A glutamate on one helix of the target, 2-amino-4-hydroxy-6-hydroxymethyldihydropteridine pyrophosphokinase from Bacteroidales, formed hydrogen bonds with three consecutive residues of the starting nanobody. The binder's CDR2 and CDR3 loops spanned this helix, a second helix with exposed hydrophobic side chains, and an acidic loop.

Target sequence: MSGRNKFTDMPQPNILIIGMGSNHNAAANLEMARQELKKRYPQTVFSNVRDTEPVGFKRNTALFTNQLALLKTEDDIPAVRSFLKSLEQLAQRTAADKANEIVRLDLDILQANETIIKKEELQRSYYQDALSELPRF

Starting nanobody: QVQLVESGGGLVQPGGSLRLSCVDSRSSVSDSLLNWYRQAPGKERELVAALTLSGGLVYADSVKGRFTISRDNAKNTVYLQMRDLKPEDTAVYYCNLISIYSTEPAPWGQGTQVTVSS

Backbone model:
């Protein structure tokens, strides 16, 4: 042992960029998500919200409200993904939502550490603007 | 090892009441996102009720005003009080706790059967 407990004995924290989006009851859904993320991951930092036109939607013209969250956690990625999915369920999505192009709450891991997971989404201008508001990795 | 156990289900007539209980030997209910789901035959598991980390209450539209989620921190137990039960409430009910200290997805218990029939 090298005399410190951080060499390979402890996992390095994951630094995640989470894309947060909603086009239905967005203020309430995003506020719930922020509160739960902050309770679970107290070091989370959020960008400002931005309203944008929908991309690729044909049946619903409602604006999206988008936001980024920067998470630091010792959770592995599957655990974070599971928690994000549980938050999406709290927004009470229904089977009809997809056909009606209603997105009550969409929480996506866009980047994990140095790995960009959703490159096309992350490169959208509103996310690039939001990313400039967050601390660097 | 037995980790999470749901109980309190049974056969009940329409309009009746049941209280479901959930005990988890490994997780503190005071530090967990608390969920009740149900799954009827041939259907997907759906969220019924939740008590969030921030203390918020969430209910499916189909059960609002009839079901109440609660917890007892001293007994480390989660409850679902069900009133005015209807045949469409027939399902296996599952408790799910997501602890703020867990680094792994929460396991599912075996569930407890609720049958509403005359």
């Amino acid at each position: 042992m090298s005399g410190r407990n951080k060499f390979t004995d402890m996992p390095q924290p994951n630094i995640l960029i989470i894309g947060m989006g909603s086009n239905h009851n967005a203020a309430a859904n995003l506020e719930m998500a922020r509160q739960e993320l902050k309770k679970r991951y107290p070091q989370t930092v959020f960008s400002n919200v931005r309203d944008t036109e929908p991309v690729g939607f044909k049946r619903n013209t409602a604006l999206f409200t988008n936001q980024l969250a920067l998470l630091k956690t010792e959770d592995d990625i599957p655990a974070v993904r599971s928690f994000l999915k549980s938050l999406e369920q709290l927004a009470q999505r229904t089977a009809a939502d997809k056909a009606n192009e209603i997105v009550r709450l969409d929480l996506d891991i866009l980047q994990a550490n140095e790995t960009i997971i959703k490159k096309e989404e992350l490169q959208r201008s509103y996310y690039q603007d939001a990313l400039s508001e967050l601390p660097r990795f | 090892q037995v980790q999470l156990v749901e109980s309190g289900g049974g056969l009940v007539q329409p309009g009746g009441s049941l209280r479901l209980s959930c005990v988890d030997s490994r997780s503190s209910v005071s530090d967990s996102l608390l969920n009740w789901y149900r799954q009827a035959p041939g259907k997907e598991r759906e969220l019924v009720a939740a008590l969030t980390l921030s203390g918020g209450l969430v209910y499916a539209d189909s059960v609002k005003g009839r079901f109440t989620i609660s917890r007892d921190n001293a007994k480390n137990t989660v409850y679902l009080q069900m009133r005015d039960l209807k045949p469409e409430d027939t399902a296996v009910y599952y408790c799910n706790l997501i602890s703020i200290y867990s680094t792994e997805p929460a396991p599912w218990g075996q569930g407890t059967q609720v049958t509403v029939s005359s």

All structures and effects described here came from computation, not from experiment. Numbering is sequential along each chain and follows no antibody scheme. Every substitution was in the binder, and each mutant was compared with the parent sequence, meaning the best design up to that point.

The first mutant, Ser54→Glu + Thr103→Lys, ranked far worse. Ser54 in CDR2 had hydrogen-bonded to that glutamate, target Glu36, through both backbone and side chain, while Thr103 in CDR3 lay against target Asp75. The mutant could not be placed reliably. Repulsion between two glutamates was a plausible cause, although the lysine may have contributed.

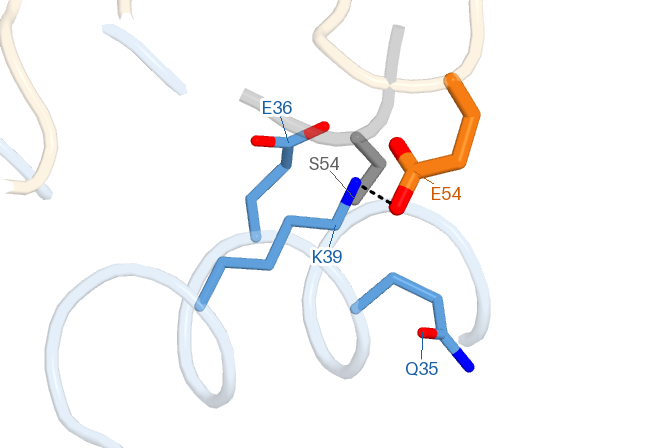
Ser54→Glu beside target Gln35, Glu36 and Lys39, with the old side chain gray, the new one orange and target residues blue. Only one of the repeated predictions is pictured each time, with dashes for its possible hydrogen bonds; a bond that most other predictions lack is treated as absent in the text.

With Leu34→Thr + Ile100→Arg, predicted binding was much weaker. Leu34 in CDR1 had made no consistent contact, but Ile100 in CDR3 had rested against target Arg40 and formed a backbone hydrogen bond to it. No dependable complex emerged, perhaps because the two arginines repelled each other.

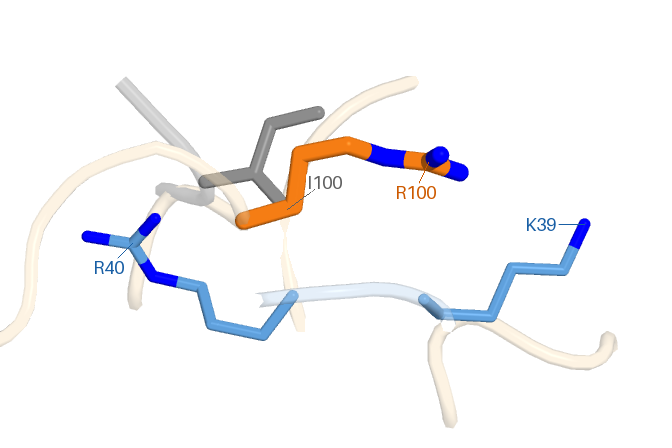
Ile100→Arg overlaid on the parent complex, near target Lys39 and Arg40.

Thr52→Tyr + Ser102→Phe had a strongly negative predicted effect. Thr52 in CDR2 had hydrogen-bonded to target Glu36, and the backbone of Ser102 in CDR3 to target Arg40. Aromatic rings may have been too bulky for these sites, though the mutant's position was too uncertain to tell.

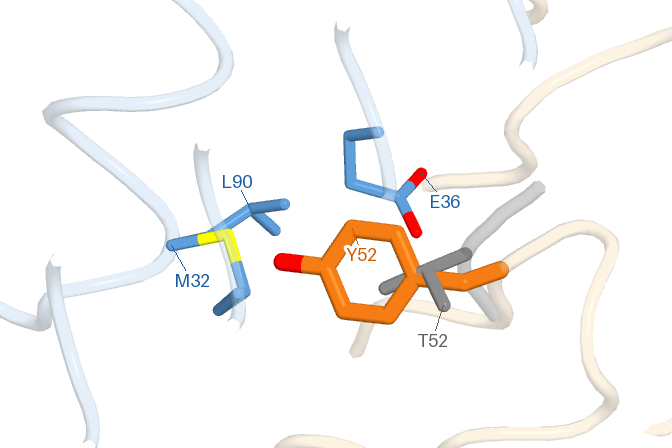
Thr52→Tyr on the parent complex, with target Met32, Glu36 and Leu90.

For Ser54→His + Tyr59→Ser, the modelled interface deteriorated sharply, leaving no trustworthy arrangement. Histidine removed the small hydroxyl that had bonded to target Glu36. Tyr59 in CDR2 had reached target Gln92 through its backbone, so that contact did not explain any cost of losing the ring.

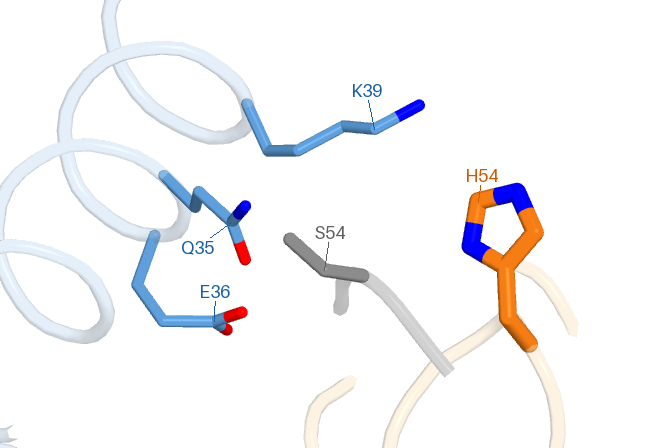
Ser54→His superimposed near target Gln35, Glu36 and Lys39.

Ile98→Leu + Pro105→Glu, both in CDR3, ranked better and became the parent sequence. Ile98 had only grazed target Phe83 and Ser86, whereas leucine settled against Phe83. Position 105 exchanged its contact with target Ser82 for one with target Pro78. Elsewhere, binder Asn35 gained a hydrogen bond to target Ser86, and binder Thr103 reached target Glu74. Leucine branches farther from the backbone and may have fitted the aromatic ring better, while removing proline may have let the loop adjust. Neither substitution was tested alone.

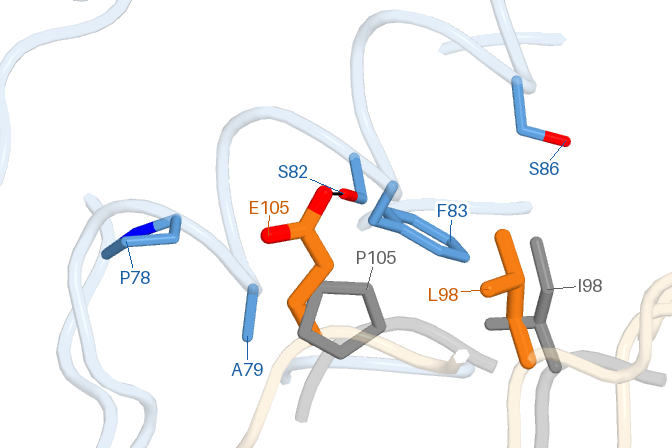
Pro105→Glu and Ile98→Leu with target Pro78, Ala79, Ser82, Phe83 and Ser86.

The mutant Thr52→His + Val58→Tyr was predicted to bind much more weakly. Thr52 had sat against target Glu36 and Leu90, and Val58, also in CDR2, against target Leu90 and Gln92. The binder lost its defined placement, suggesting little room for rings around target Leu90.

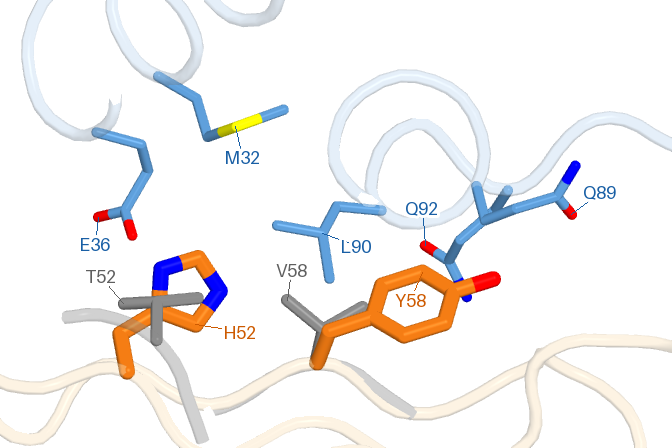
Thr52→His and Val58→Tyr on the parent complex, near target Glu36, Leu90 and Gln92.

Ser54→Met + Tyr59→Gly ranked far below the parent sequence and gave no reliable complex. Methionine could not replace the serine's side-chain hydrogen bond to target Glu36. Glycine, being very flexible, may also have loosened the backbone that had bonded to target Gln92.

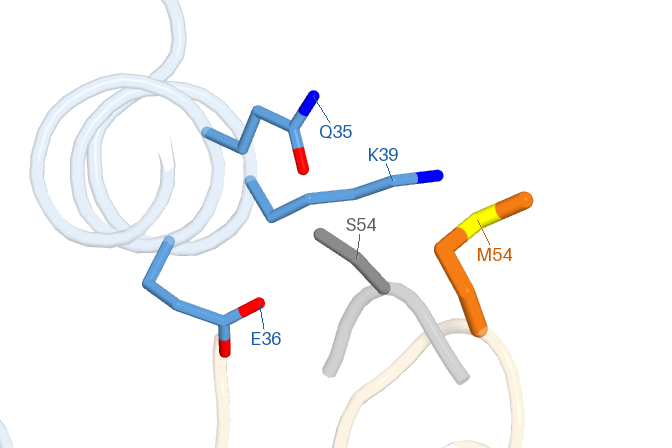
Ser54→Met superimposed beside target Gln35, Glu36 and Lys39.

The predicted effect of Thr52→Arg + Ile100→Val was strongly negative. Arginine might in principle have paired with target Glu36, but no convincing arrangement appeared. Like tyrosine and histidine, it was probably too large for the threonine's place. Valine meanwhile shortened the side chain that had lain along target Arg40.

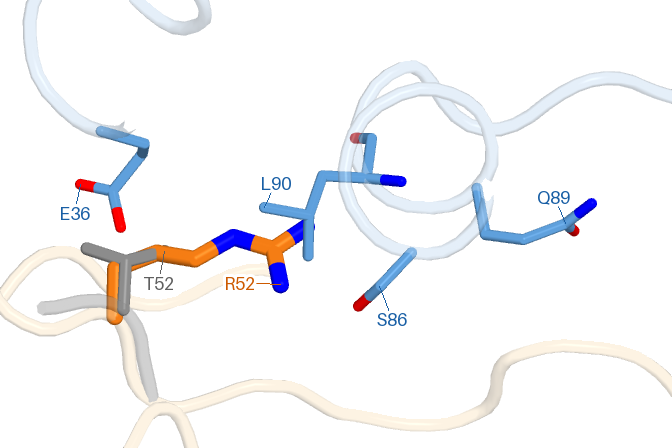
Thr52→Arg on the parent complex, among target Glu36, Ser86, Gln89 and Leu90.

With Ile100→Gln + Glu105→Leu, the modelled interface deteriorated greatly. A polar amide replaced the hydrocarbon against target Arg40, and a hydrophobic group replaced the glutamate against target Pro78. The mutant's contacts could not be established, and either change could have been responsible.

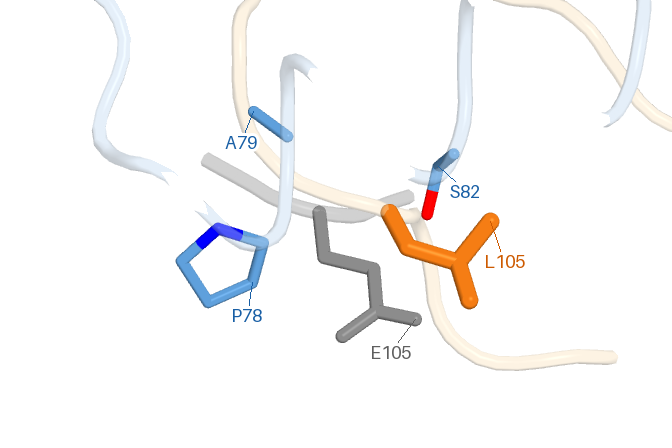
Glu105→Leu superimposed near target Pro78, Ala79 and Ser82.

Predicted binding was far weaker for Tyr59→His + Ile100→Trp. The original residues had made backbone hydrogen bonds to target Gln92 and Arg40, respectively, and the mutant had no settled orientation. Backbone bonds still depend on side chains fitting, and the large indole may have displaced CDR3.

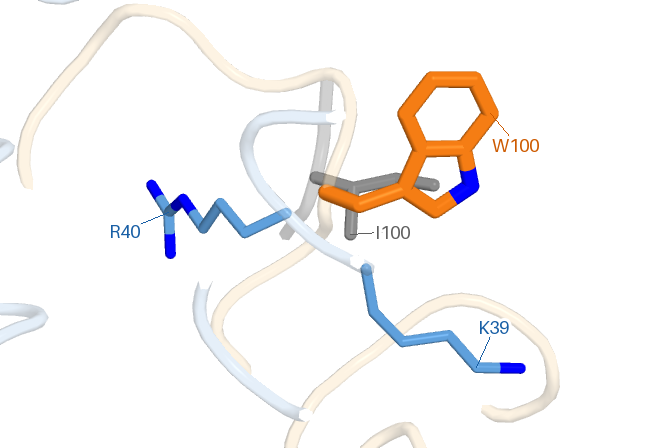
Ile100→Trp with target Lys39 and Arg40.

Glu104→Lys, in CDR3, improved the modelled interface and was carried forward. The glutamate had only brushed target Asp76 and Ala79, whereas lysine formed a salt bridge with Asp76. Here the gain belonged to a single substitution. Target Glu74, Asp75 and Asp76 made an acidic run, so reversing the binder's charge probably turned repulsion into attraction.

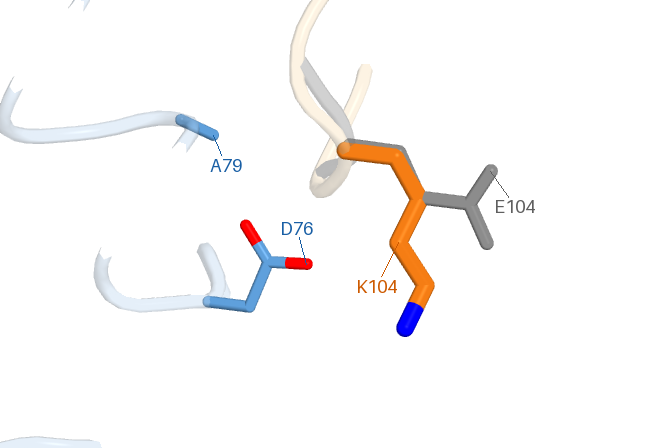
Glu104→Lys with target Asp76 and Ala79.

Ser28→Pro + Gly56→Arg was predicted to bind more tightly, and both substitutions entered the parent sequence. Position 28 in CDR1 had no lasting contact before or after. Gly56 in CDR2 had none either, but arginine lay against target Met32 and hydrogen-bonded to target Gln35. Its long hydrocarbon stem and polar tip suited that pair and offered the likelier explanation, although stiffening of CDR1 by proline could not be excluded.

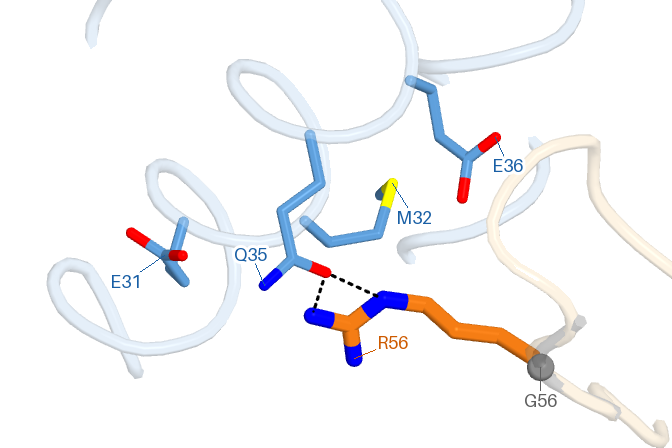
Gly56→Arg with target Glu31, Met32, Gln35 and Glu36.

Leu53→Arg + Leu98→Ile ranked far worse, with no dependable placement. Leu53 in CDR2 had nestled among target Lys39, Arg40 and Phe83 while its backbone bonded to target Glu36. Arginine presumably brought positive charge too close to two basic residues. The reversion at 98 also removed the other leucine touching target Phe83, but the starting design had formed an interface with isoleucine there.

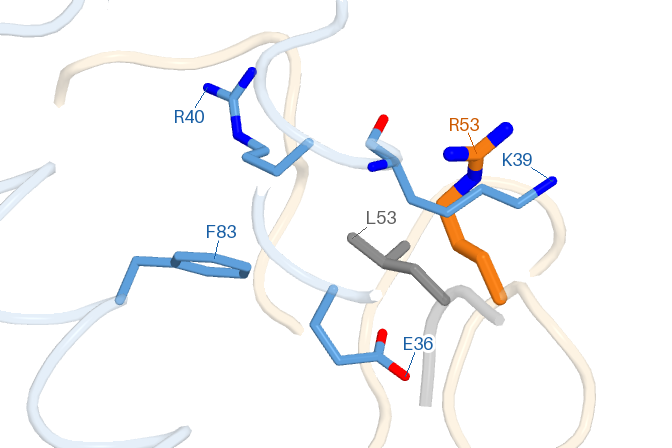
Leu53→Arg on the parent complex, among target Glu36, Lys39, Arg40 and Phe83.

For Ala50→Trp + Thr103→Leu, the predicted effect was large and negative. Ala50 in CDR2 had scarcely reached target Leu90. Thr103 had touched target Glu74 and Asp75 and shared a backbone-to-backbone hydrogen bond with target Asp76. No clear complex remained: tryptophan may have crowded the interface, and leucine may have suited the acidic loop poorly.

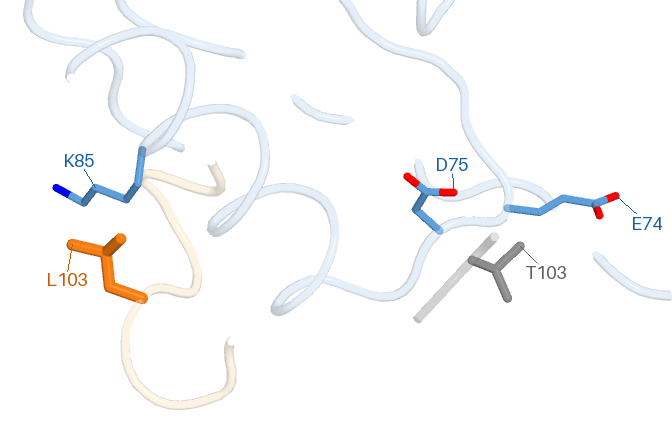
Thr103→Leu superimposed near target Glu74, Asp75 and Lys85.

Ile100→Asp + Glu105→Ala made predicted binding much weaker. Ile100 had leaned on target Arg40, and Glu105 on target Pro78 and Ser82. Although aspartate offered a charge complementary to the arginine, the mutant could not be positioned with confidence. Both new side chains were smaller, so lost contact surface may have outweighed any attraction.

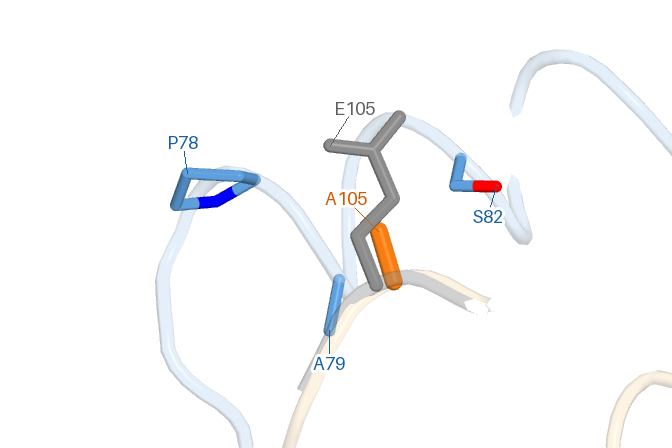
Glu105→Ala on the parent complex, beside target Pro78, Ala79 and Ser82.

Val58→Leu ranked far worse than the parent sequence. Valine had contacted target Leu90 and Gln92, and leucine kept only the first. One lost contact did not fully explain so large a drop, but the result suggested that shape mattered here as well as hydrophobicity.

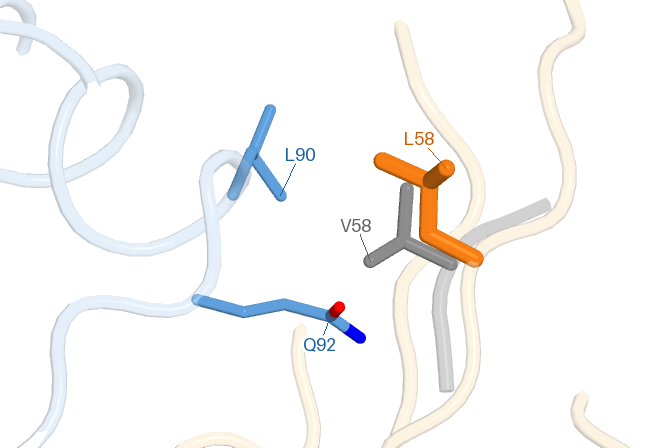
Val58→Leu with target Leu90 and Gln92.

The best design overall carried Ser28→Pro + Gly56→Arg + Ile98→Leu + Glu104→Lys + Pro105→Glu. It ranked far better than the starting nanobody, and its interface was predicted with confidence.

Final sequence: QVQLVESGGGLVQPGGSLRLSCVDSRSPVSDSLLNWYRQAPGKERELVAALTLSGRLVYADSVKGRFTISRDNAKNTVYLQMRDLKPEDTAVYYCNLLSIYSTKEAPWGQGTQVTVSS

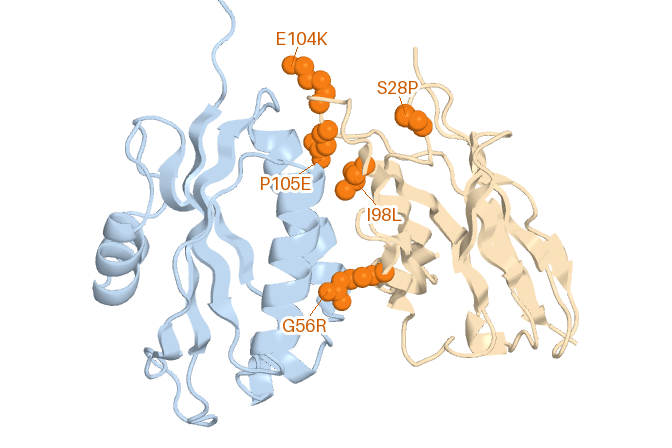
The final complex, with the target pale blue, the binder pale orange and side chains that differ from the start as orange spheres.

The predictions favored a binder that held target Glu36 with small hydroxyl side chains at 52 and 54, placed leucines at 53 and 98 against target Phe83, and kept a compact valine at 58 beside target Leu90 and Gln92. Backbone hydrogen bonds from binder Tyr59 to target Gln92, and from binder Ile100 and Ser102 to target Arg40, supported this core. Around it, the preferred design had arginine at 56 reaching target Met32 and Gln35, threonine at 103 and lysine at 104 along the acidic loop, and glutamate at 105 against target Pro78 and Ser82.

The predictions disfavored mutants with larger residues at binder positions 50, 52, 54 or 58, like charges facing target Glu36, Arg40 or Asp76, or any of the tested replacements for Ile100. Only the preferences for Lys104 and Val58 rested on single substitutions, and the rest were inferred from paired changes and modelled contacts.